# Mutating a nanobody against a Polymorphobacter DUF1330 protein

The target is a DUF1330 domain-containing protein from Polymorphobacter.

Target sequence: MTEPTTGDAPRPAYLLMTARITDSEKVAAYSQALEDSGLYAAHGGVTQFAGVPSNAVEGWPAGINAVLARFPSRAAAEAFWFSAKYQQDIKPLRRGAGTFQVAIFDAI

Starting nanobody, numbered sequentially along the chain: QLQLVESGGGLVQAGGSLRLSCTASGSTYGEGWFRQGPGKEREFVAYIYLRGGSTYYADSVKGRFTISRDNAKNTLYLQMNSLKSEDTAVYYCAADETETSDMLVWGKGTRVTVSS

Folding the sequences together gives this model.
């Protein structure tokens, strides 16, 4: 039997991005604009890791980067992702800079 | 070039309902609605990812608005119920033109005015 943790608090959610980057200058500009925007902080998002694996122990595709960010809820992660500021001003900065996969997962 | 055409905007009393439509000229991988109220920045309303049909809503509209799609007509809908004066805005259709699109394509918008 598990105790209720906080009763009313939503579960955290994770935004996971994987990418093969082909234009590192564009990705750097994208990353700088995202940092300058304050959007992660505005939605309670905290980066957990970013980059290539320290050790690719099984099946990790060569050259794939990953970014994991934790949000206080799925609603917060969605609010970040679908914000007009992100979609209109920031996300386009990585246009053509690689192949990107992004998904939002509920925490267990 | 992908083109998006919105329709269905108009004047409606608070508490009323309105249905917006957006017809796309070509294939899309996800479609959504944004809005811009008087003196405000454009804000997210709802999105539907066509593969899998997942839907996402802004907290301010959740439970009142429903996004849906008619694939045969290549048309996106926004059913807006229990309308409030703060829902007054120009509503924009937006779409991901490719599966890995890094930029949304935007429509010209349709005006919704909610009167008290």
């Amino acid at each position: 039997m598990t105790e209720p943790t906080t009763g009313d608090a939503p579960r955290p959610a994770y935004l996971l991005m994987t990418a093969r980057i082909t234009d590192s200058e564009k990705v750097a500009a994208y990353s700088q604009a995202l940092e300058d925007s304050g959007l992660y902080a505005a939605h309670g998002g905290v980066t957990q890791f970013a980059g290539v694996p320290s050790n690719a122990v099984e099946g990790w595709p060569a050259g794939i980067n990953a970014v994991l960010a934790r949000f206080p809820s799925r609603a917060a992660a969605e609010a970040f992702w679908f914000s007009a500021k992100y979609q209109q001003d920031i996300k386009p900065l990585r246009r053509g800079a690689g192949t990107f996969q992004v998904a939002i997962f509920d925490a267990i | 070039q992908l083109q998006l055409v919105e329709s269905g905007g108009g004047l409606v009393q608070a508490g009323g309902s309105l249905r917006l439509s957006c017809t796309a000229s070509g294939s899309t991988y996800g479609e959504g609605w944004f809005r811009q109220g008087p003196g405000k920045e454009r804000e997210f309303v709802a999105y539907i990812y066509l593969r899998g049909g997942s839907t996402y809503y802004a907290d301010s509209v959740k439970g009142r608005f429903t996004i849906s799609r008619d694939n045969a007509k290549n048309t996106l809908y926004l059913q807006m119920n229990s309308l409030k004066s703060e829902d007054t805005a120009v509503y924009y259709c937006a779409a991901d033109e490719t599966e890995t699109s890094d930029m949304l394509v935007w429509g010209k918008g349709t005006r919704v005015t909610v009167s008290s």

Every structure and binding outcome here is computed, not measured.

## Candidate 1: Tyr47His and Tyr56Ser

The starting nanobody, our first baseline, receives histidine in place of Tyr47 and serine in place of Tyr56. Both tyrosines rest against target Phe82, and Tyr56 also touches target Glu78.

Predicted binding is reduced, and no reliable complex emerges. The smaller side chains probably cover Phe82 less well, though neither mutation is tested alone.

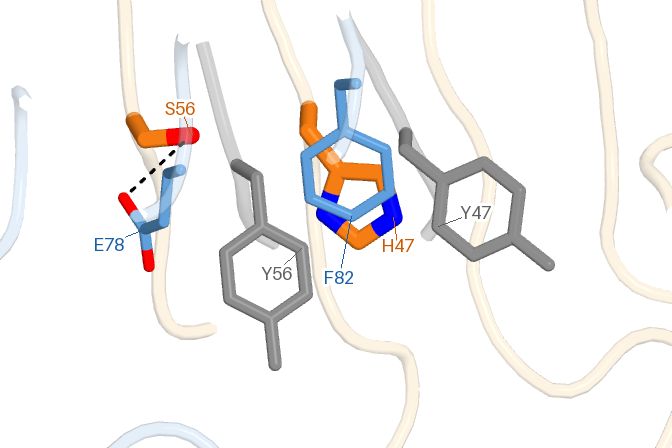
Tyr47His and Tyr56Ser near target Glu78 and Phe82, with old side chains gray, new ones orange and target residues blue. Throughout, dashed lines are the polar contacts of just the one model drawn; some don't hold up in repeat predictions, and the text doesn't count them.

## Candidate 2: Tyr47Leu and Asp102Trp

This candidate has leucine in place of Tyr47, which touches target Phe82, and tryptophan in place of Asp102. The aspartate lies against target Arg94 and Arg95, forming a salt bridge with Arg94 and a hydrogen bond to the backbone of target Gly96.

It is predicted to bind worse, with no settled placement. Tryptophan cannot supply the salt bridge and may be too bulky here.

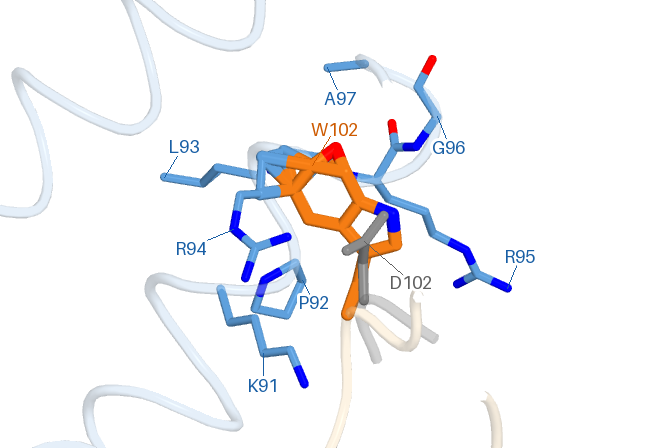
Asp102Trp beside target Arg94, Arg95 and Gly96.

## Candidate 3: Asp102Trp and Met103Tyr

Tryptophan in place of Asp102 now comes with tyrosine in place of Met103. The aspartate pairs with target Arg94, while the methionine leans on target Pro92 and Arg95.

Predicted affinity is lower, and the binding geometry is uncertain. Two adjacent aromatic side chains may crowd this stretch of the target.

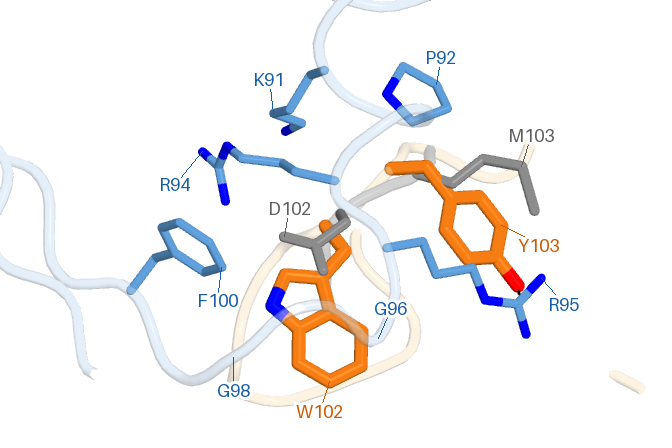
Asp102Trp and Met103Tyr near target Pro92, Arg94 and Arg95.

## Candidate 4: Tyr47His and Asp96Gln

The nanobody takes histidine in place of Tyr47, beside target Phe82, and glutamine in place of Asp96, which forms a salt bridge with target Lys91.

The pair reduces predicted binding and leaves no trustworthy pose. The smaller ring, the lost charge or both could be responsible.

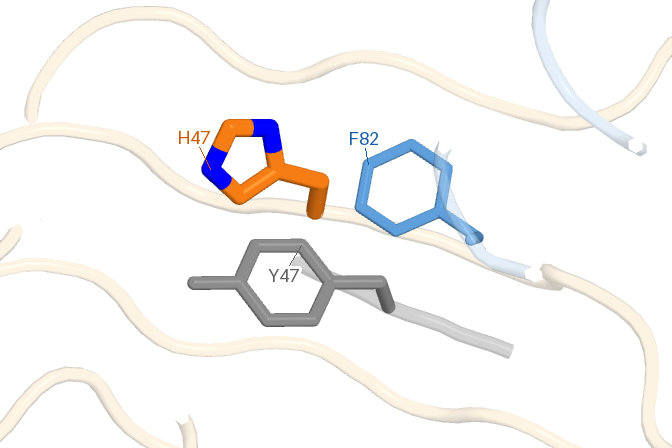
Tyr47His next to target Phe82.

## Candidate 5: Tyr56Pro and Leu104Asp

Next come proline in place of Tyr56, which meets target Glu78 and Phe82, and aspartate in place of Leu104, which meets target Gln87.

This nanobody is predicted to bind worse, and its contacts cannot be assigned. Proline may distort the backbone, while aspartate is costly to shield from water.

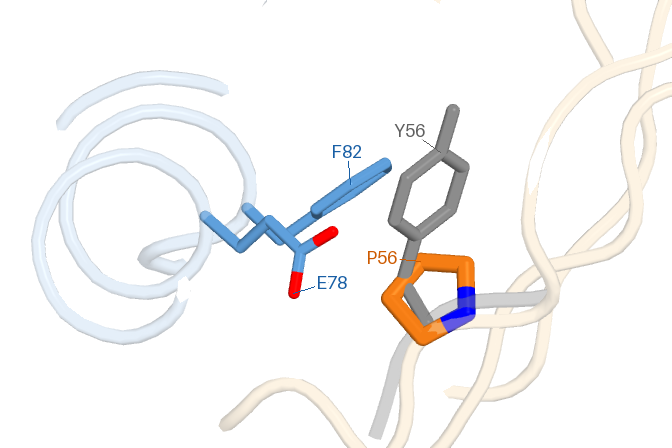
Tyr56Pro with target Glu78 and Phe82.

## Candidate 6: Asp96Trp and Met103Gln

The mutations are tryptophan in place of Asp96, the charge partner of target Lys91, and glutamine in place of Met103, which contacts target Pro92 and Arg95.

Predicted affinity is lower, without a dependable model of the complex. Trading a salt bridge for a large ring is a plausible cause, but glutamine's share is unknown.

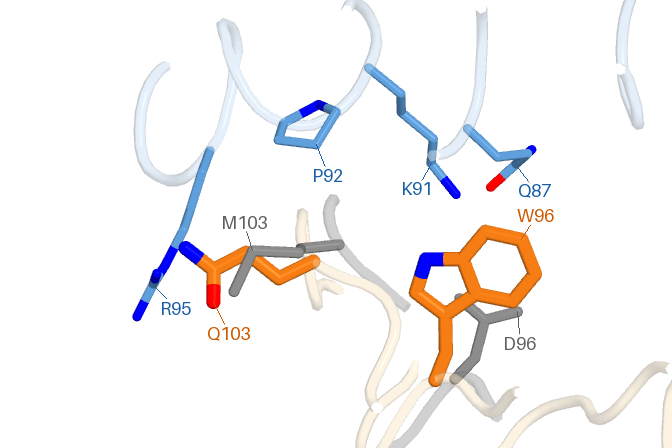
Asp96Trp and Met103Gln laid onto the baseline pose, near target Gln87, Lys91, Pro92 and Arg95.

## Candidate 7: Tyr56Ser and Leu104Arg

Serine in place of Tyr56 is paired with arginine in place of Leu104. The tyrosine touches target Glu78 and Phe82, and the leucine touches target Gln87.

Predicted binding is reduced, with no clear docking arrangement. Serine likely gives up ring packing, and arginine may be repelled by target Lys91.

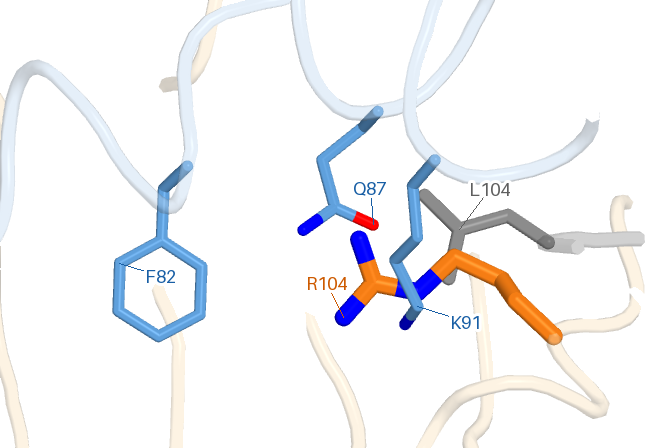
Leu104Arg near target Phe82, Gln87 and Lys91.

## Candidate 8: Tyr47Lys and Met103Thr

Here we have lysine in place of Tyr47, a neighbor of target Phe82, and threonine in place of Met103, a neighbor of target Pro92 and Arg95.

The candidate is predicted to bind worse and cannot be placed reliably. Lysine lacks a flat aromatic face, and threonine may not reach as far as methionine.

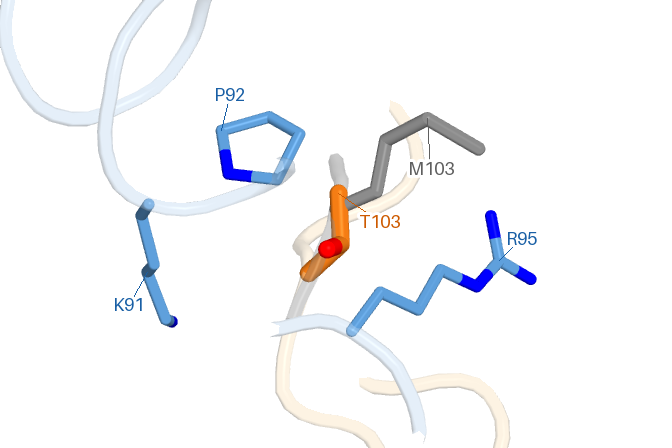
Met103Thr beside target Lys91, Pro92 and Arg95.

## Candidate 9: Tyr56Glu and Leu104Val

Glutamate in place of Tyr56 changes the residue facing target Glu78 and Phe82. Valine in place of Leu104 changes the one facing target Gln87.

Together they lower predicted affinity, and the pose is unresolved. Repulsion between the new glutamate and target Glu78 is one possible reason, and valine's shorter reach is another.

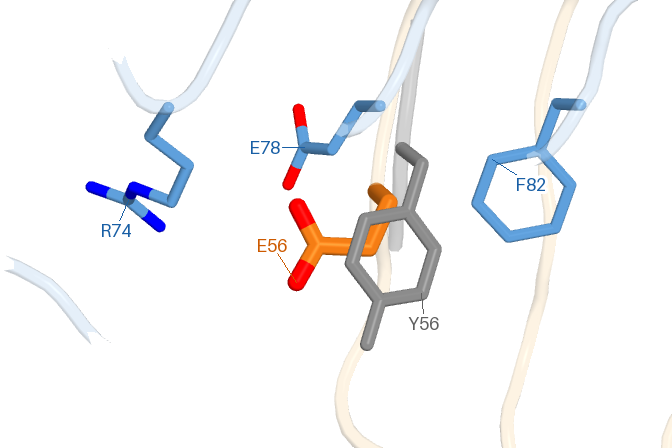
Tyr56Glu near target Arg74, Glu78 and Phe82.

## Candidate 10: Tyr56Asp and Ser101Ala

This candidate carries aspartate in place of Tyr56, which contacts target Glu78 and Phe82, and alanine in place of Ser101, which makes a backbone hydrogen bond with target Lys91.

Predicted binding is reduced, and no convincing complex forms. A backbone bond could survive the change to alanine, so suspicion falls more on replacing the ring with an acid.

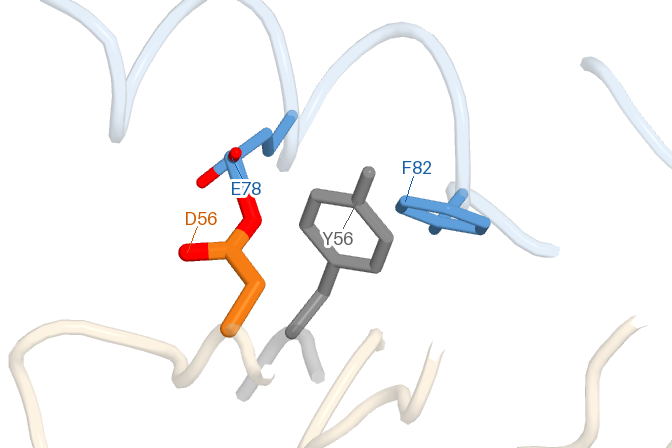
Tyr56Asp alongside target Glu78 and Phe82.

## Candidate 11: Thr100Pro and Asp102Thr

Proline in place of Thr100 accompanies threonine in place of Asp102. Nanobody Thr100 has no consistent target contact, whereas Asp102 engages target Arg94, Arg95 and Gly96.

The result is predicted to bind worse, with its position in doubt. Proline may reshape the binding loop, and threonine cannot keep the salt bridge.

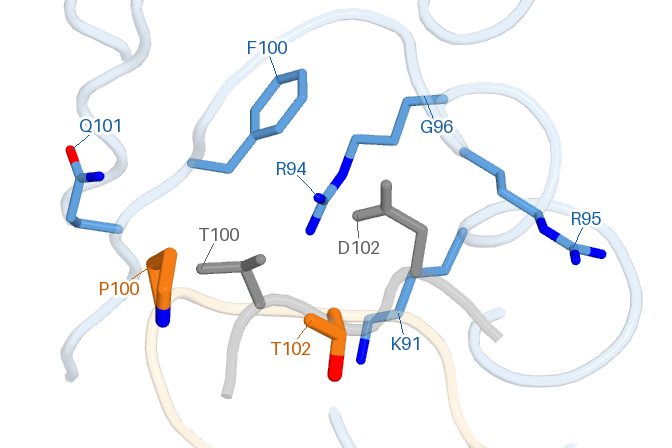
Thr100Pro and Asp102Thr near target Lys91, Arg94, Arg95 and Gly96.

## Candidate 12: Tyr47Trp and Asp102Leu

The nanobody receives tryptophan in place of Tyr47, which sits against target Phe82, and leucine in place of Asp102, which bonds to target Arg94 and Gly96.

Predicted affinity is lower, and the new contacts are uncertain. Leucine's side chain cannot form those polar bonds, and the larger ring may also fit poorly.

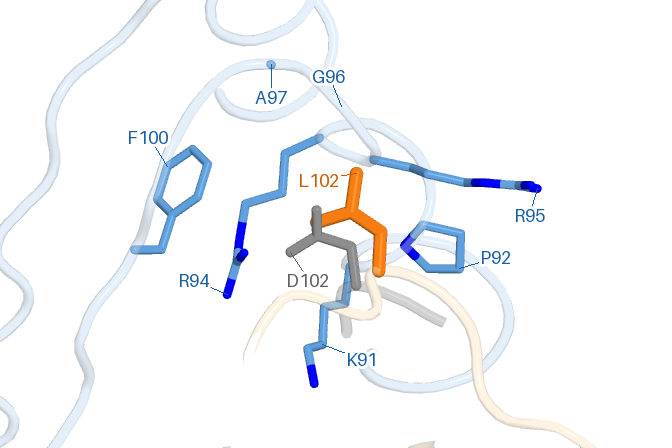
Asp102Leu superimposed on the baseline pose, beside target Arg94, Arg95 and Gly96.

## Candidate 13: Ser101Asp and Met103Gln

Aspartate in place of Ser101 joins glutamine in place of Met103. The serine has a backbone bond with target Lys91, and the methionine touches target Pro92 and Arg95.

Predicted binding is reduced, with no firm pose to inspect. Another charge in an already acidic loop may alter its shape, but the two mutations cannot be separated.

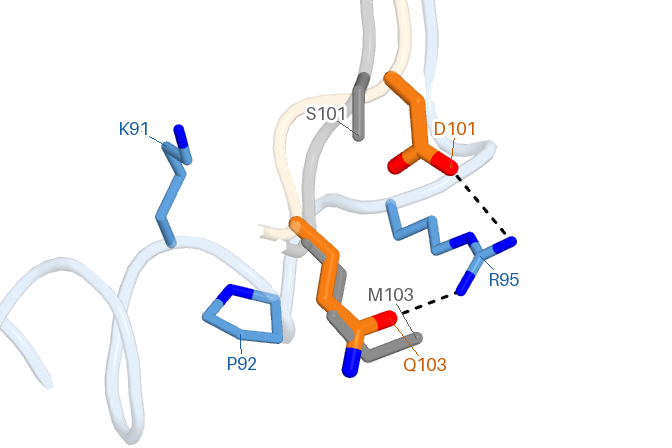
Ser101Asp and Met103Gln with target Lys91, Pro92 and Arg95.

## Candidate 14: Ser101Glu and Leu104Asn

This pair is glutamate in place of Ser101, backbone-bonded to target Lys91, and asparagine in place of Leu104, which rests on target Gln87.

The candidate is predicted to bind worse and finds no well-defined position. The added charge or the loss of nonpolar packing could explain this. The starting nanobody remains the baseline.

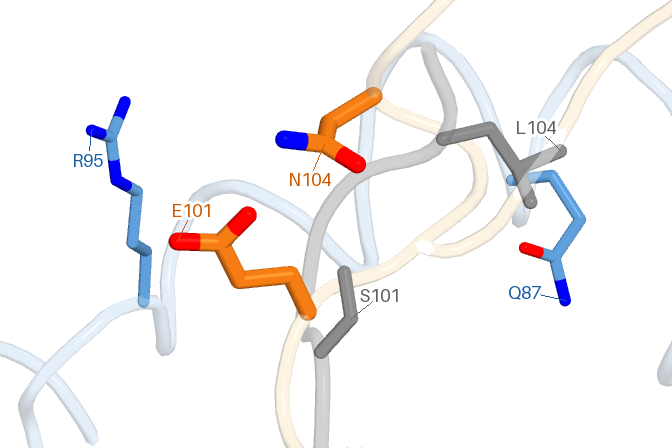
Ser101Glu and Leu104Asn laid onto the baseline pose, near target Gln87 and Arg95.

## Candidate 15: Tyr56Phe and Asp102Gln

Phenylalanine in place of Tyr56 comes with glutamine in place of Asp102. The tyrosine touches target Glu78 and Phe82, and the aspartate engages target Arg94, Arg95 and Gly96.

Predicted binding is greatly improved, and both mutations enter the baseline. Phe56 keeps the tyrosine's contacts and adds target Ala79, while nanobody Tyr49 now meets target Phe82. Gln102 hydrogen-bonds to target Arg94 and the backbone of target Gly98, and lies against target Arg95 and Phe100.

Glutamine's extra reach may compensate for the lost salt bridge, and dropping the hydroxyl may let the ring settle more snugly. Neither mutation can be credited alone.

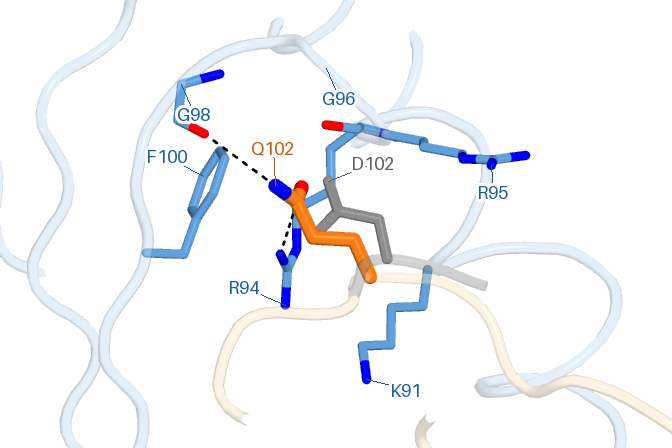
Asp102Gln among target Arg94, Arg95, Gly96, Gly98 and Phe100.

## Candidate 16: Glu31Gln and Met103Gln

The new baseline receives glutamine in place of Glu31, which has no persistent target contact, and glutamine in place of Met103, which touches target Pro92 and Arg95.

Predicted affinity is higher, so both are carried forward. Gln103 retains those contacts and adds a hydrogen bond to Arg95, while Gln31 makes no steady contact. Relative to the baseline, nanobody Ser101 gains a backbone bond with target Lys91, as seen at the start, and Phe56 loses touch with target Ala79.

Gln103's hydrogen bond plausibly helps, although removing the charge at 31 may contribute. Gln103 also appears in candidates 6 and 13, so the accompanying mutations or the different baseline probably matter.

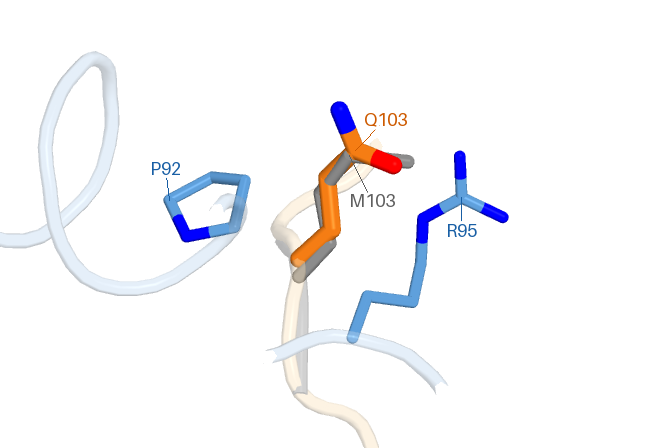
Met103Gln beside target Pro92 and Arg95.

## Candidate 17: Tyr47Gln and Leu104Thr

The mutations are glutamine in place of Tyr47, which contacts target Phe82, and threonine in place of Leu104, which contacts target Gln87.

Predicted binding is sharply reduced, and the baseline stands. The nanobody adopts a different pose, in which Gln47 still meets Phe82 but Thr104 only grazes target His43 and Ala79. The ring, the leucine or both probably help hold the earlier orientation.

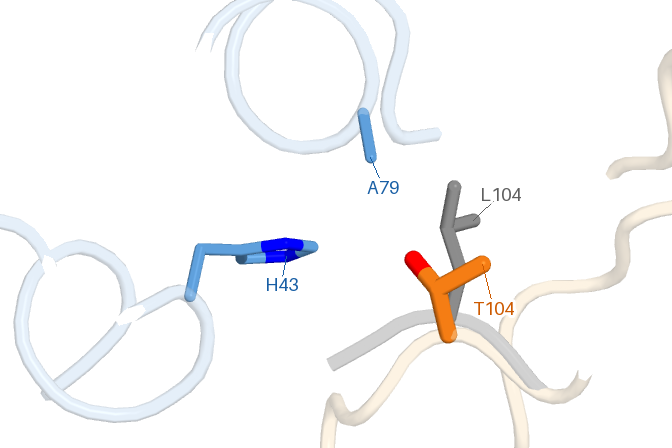
Leu104Thr near target His43 and Ala79, with the baseline nanobody laid onto the new pose.

## What the predictions favor

Candidate 16 is the best overall and is predicted to bind far better than the start. It carries Gln31, Phe56, Gln102 and Gln103, and its interface is modelled with moderate confidence.

Final sequence: QLQLVESGGGLVQAGGSLRLSCTASGSTYGQGWFRQGPGKEREFVAYIYLRGGSTFYADSVKGRFTISRDNAKNTLYLQMNSLKSEDTAVYYCAADETETSQQLVWGKGTRVTVSS

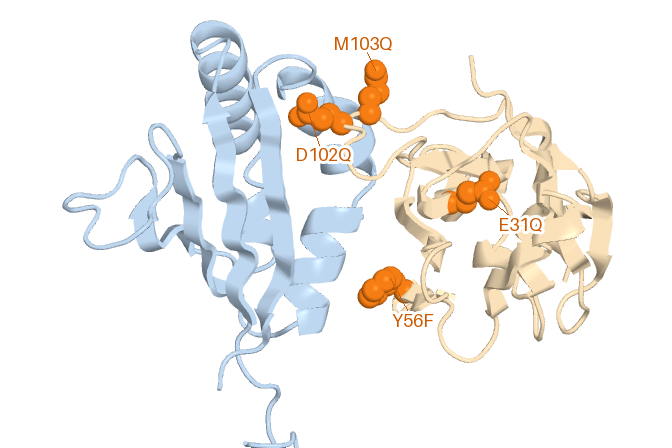
The final complex, with the target pale blue, the nanobody pale orange and the mutated side chains as orange spheres.

The predictions favor an aromatic cluster around target Phe82, supplied by nanobody Phe44, Tyr47, Tyr49 and Phe56. At target Arg94 and Arg95, they favor long, neutral side chains that both pack and hydrogen-bond, here Gln102 and Gln103. A basic patch need not demand acidic partners, as neither starting salt bridge remains in the final interface.

Around these, nanobody Ser101 makes a backbone bond with target Lys91, and Leu104 offers nonpolar packing to target Gln87. Nanobody Phe34 and Arg42 cover target Ala84, while Arg42 and Trp106 meet target Gln88.

Because the mutations come in pairs, advice on any single position is tentative. Still, the predictions favor keeping Tyr47 and Leu104, and avoiding nonaromatic residues at 56, acids at 101, and bulky nonpolar or short branched side chains at 102.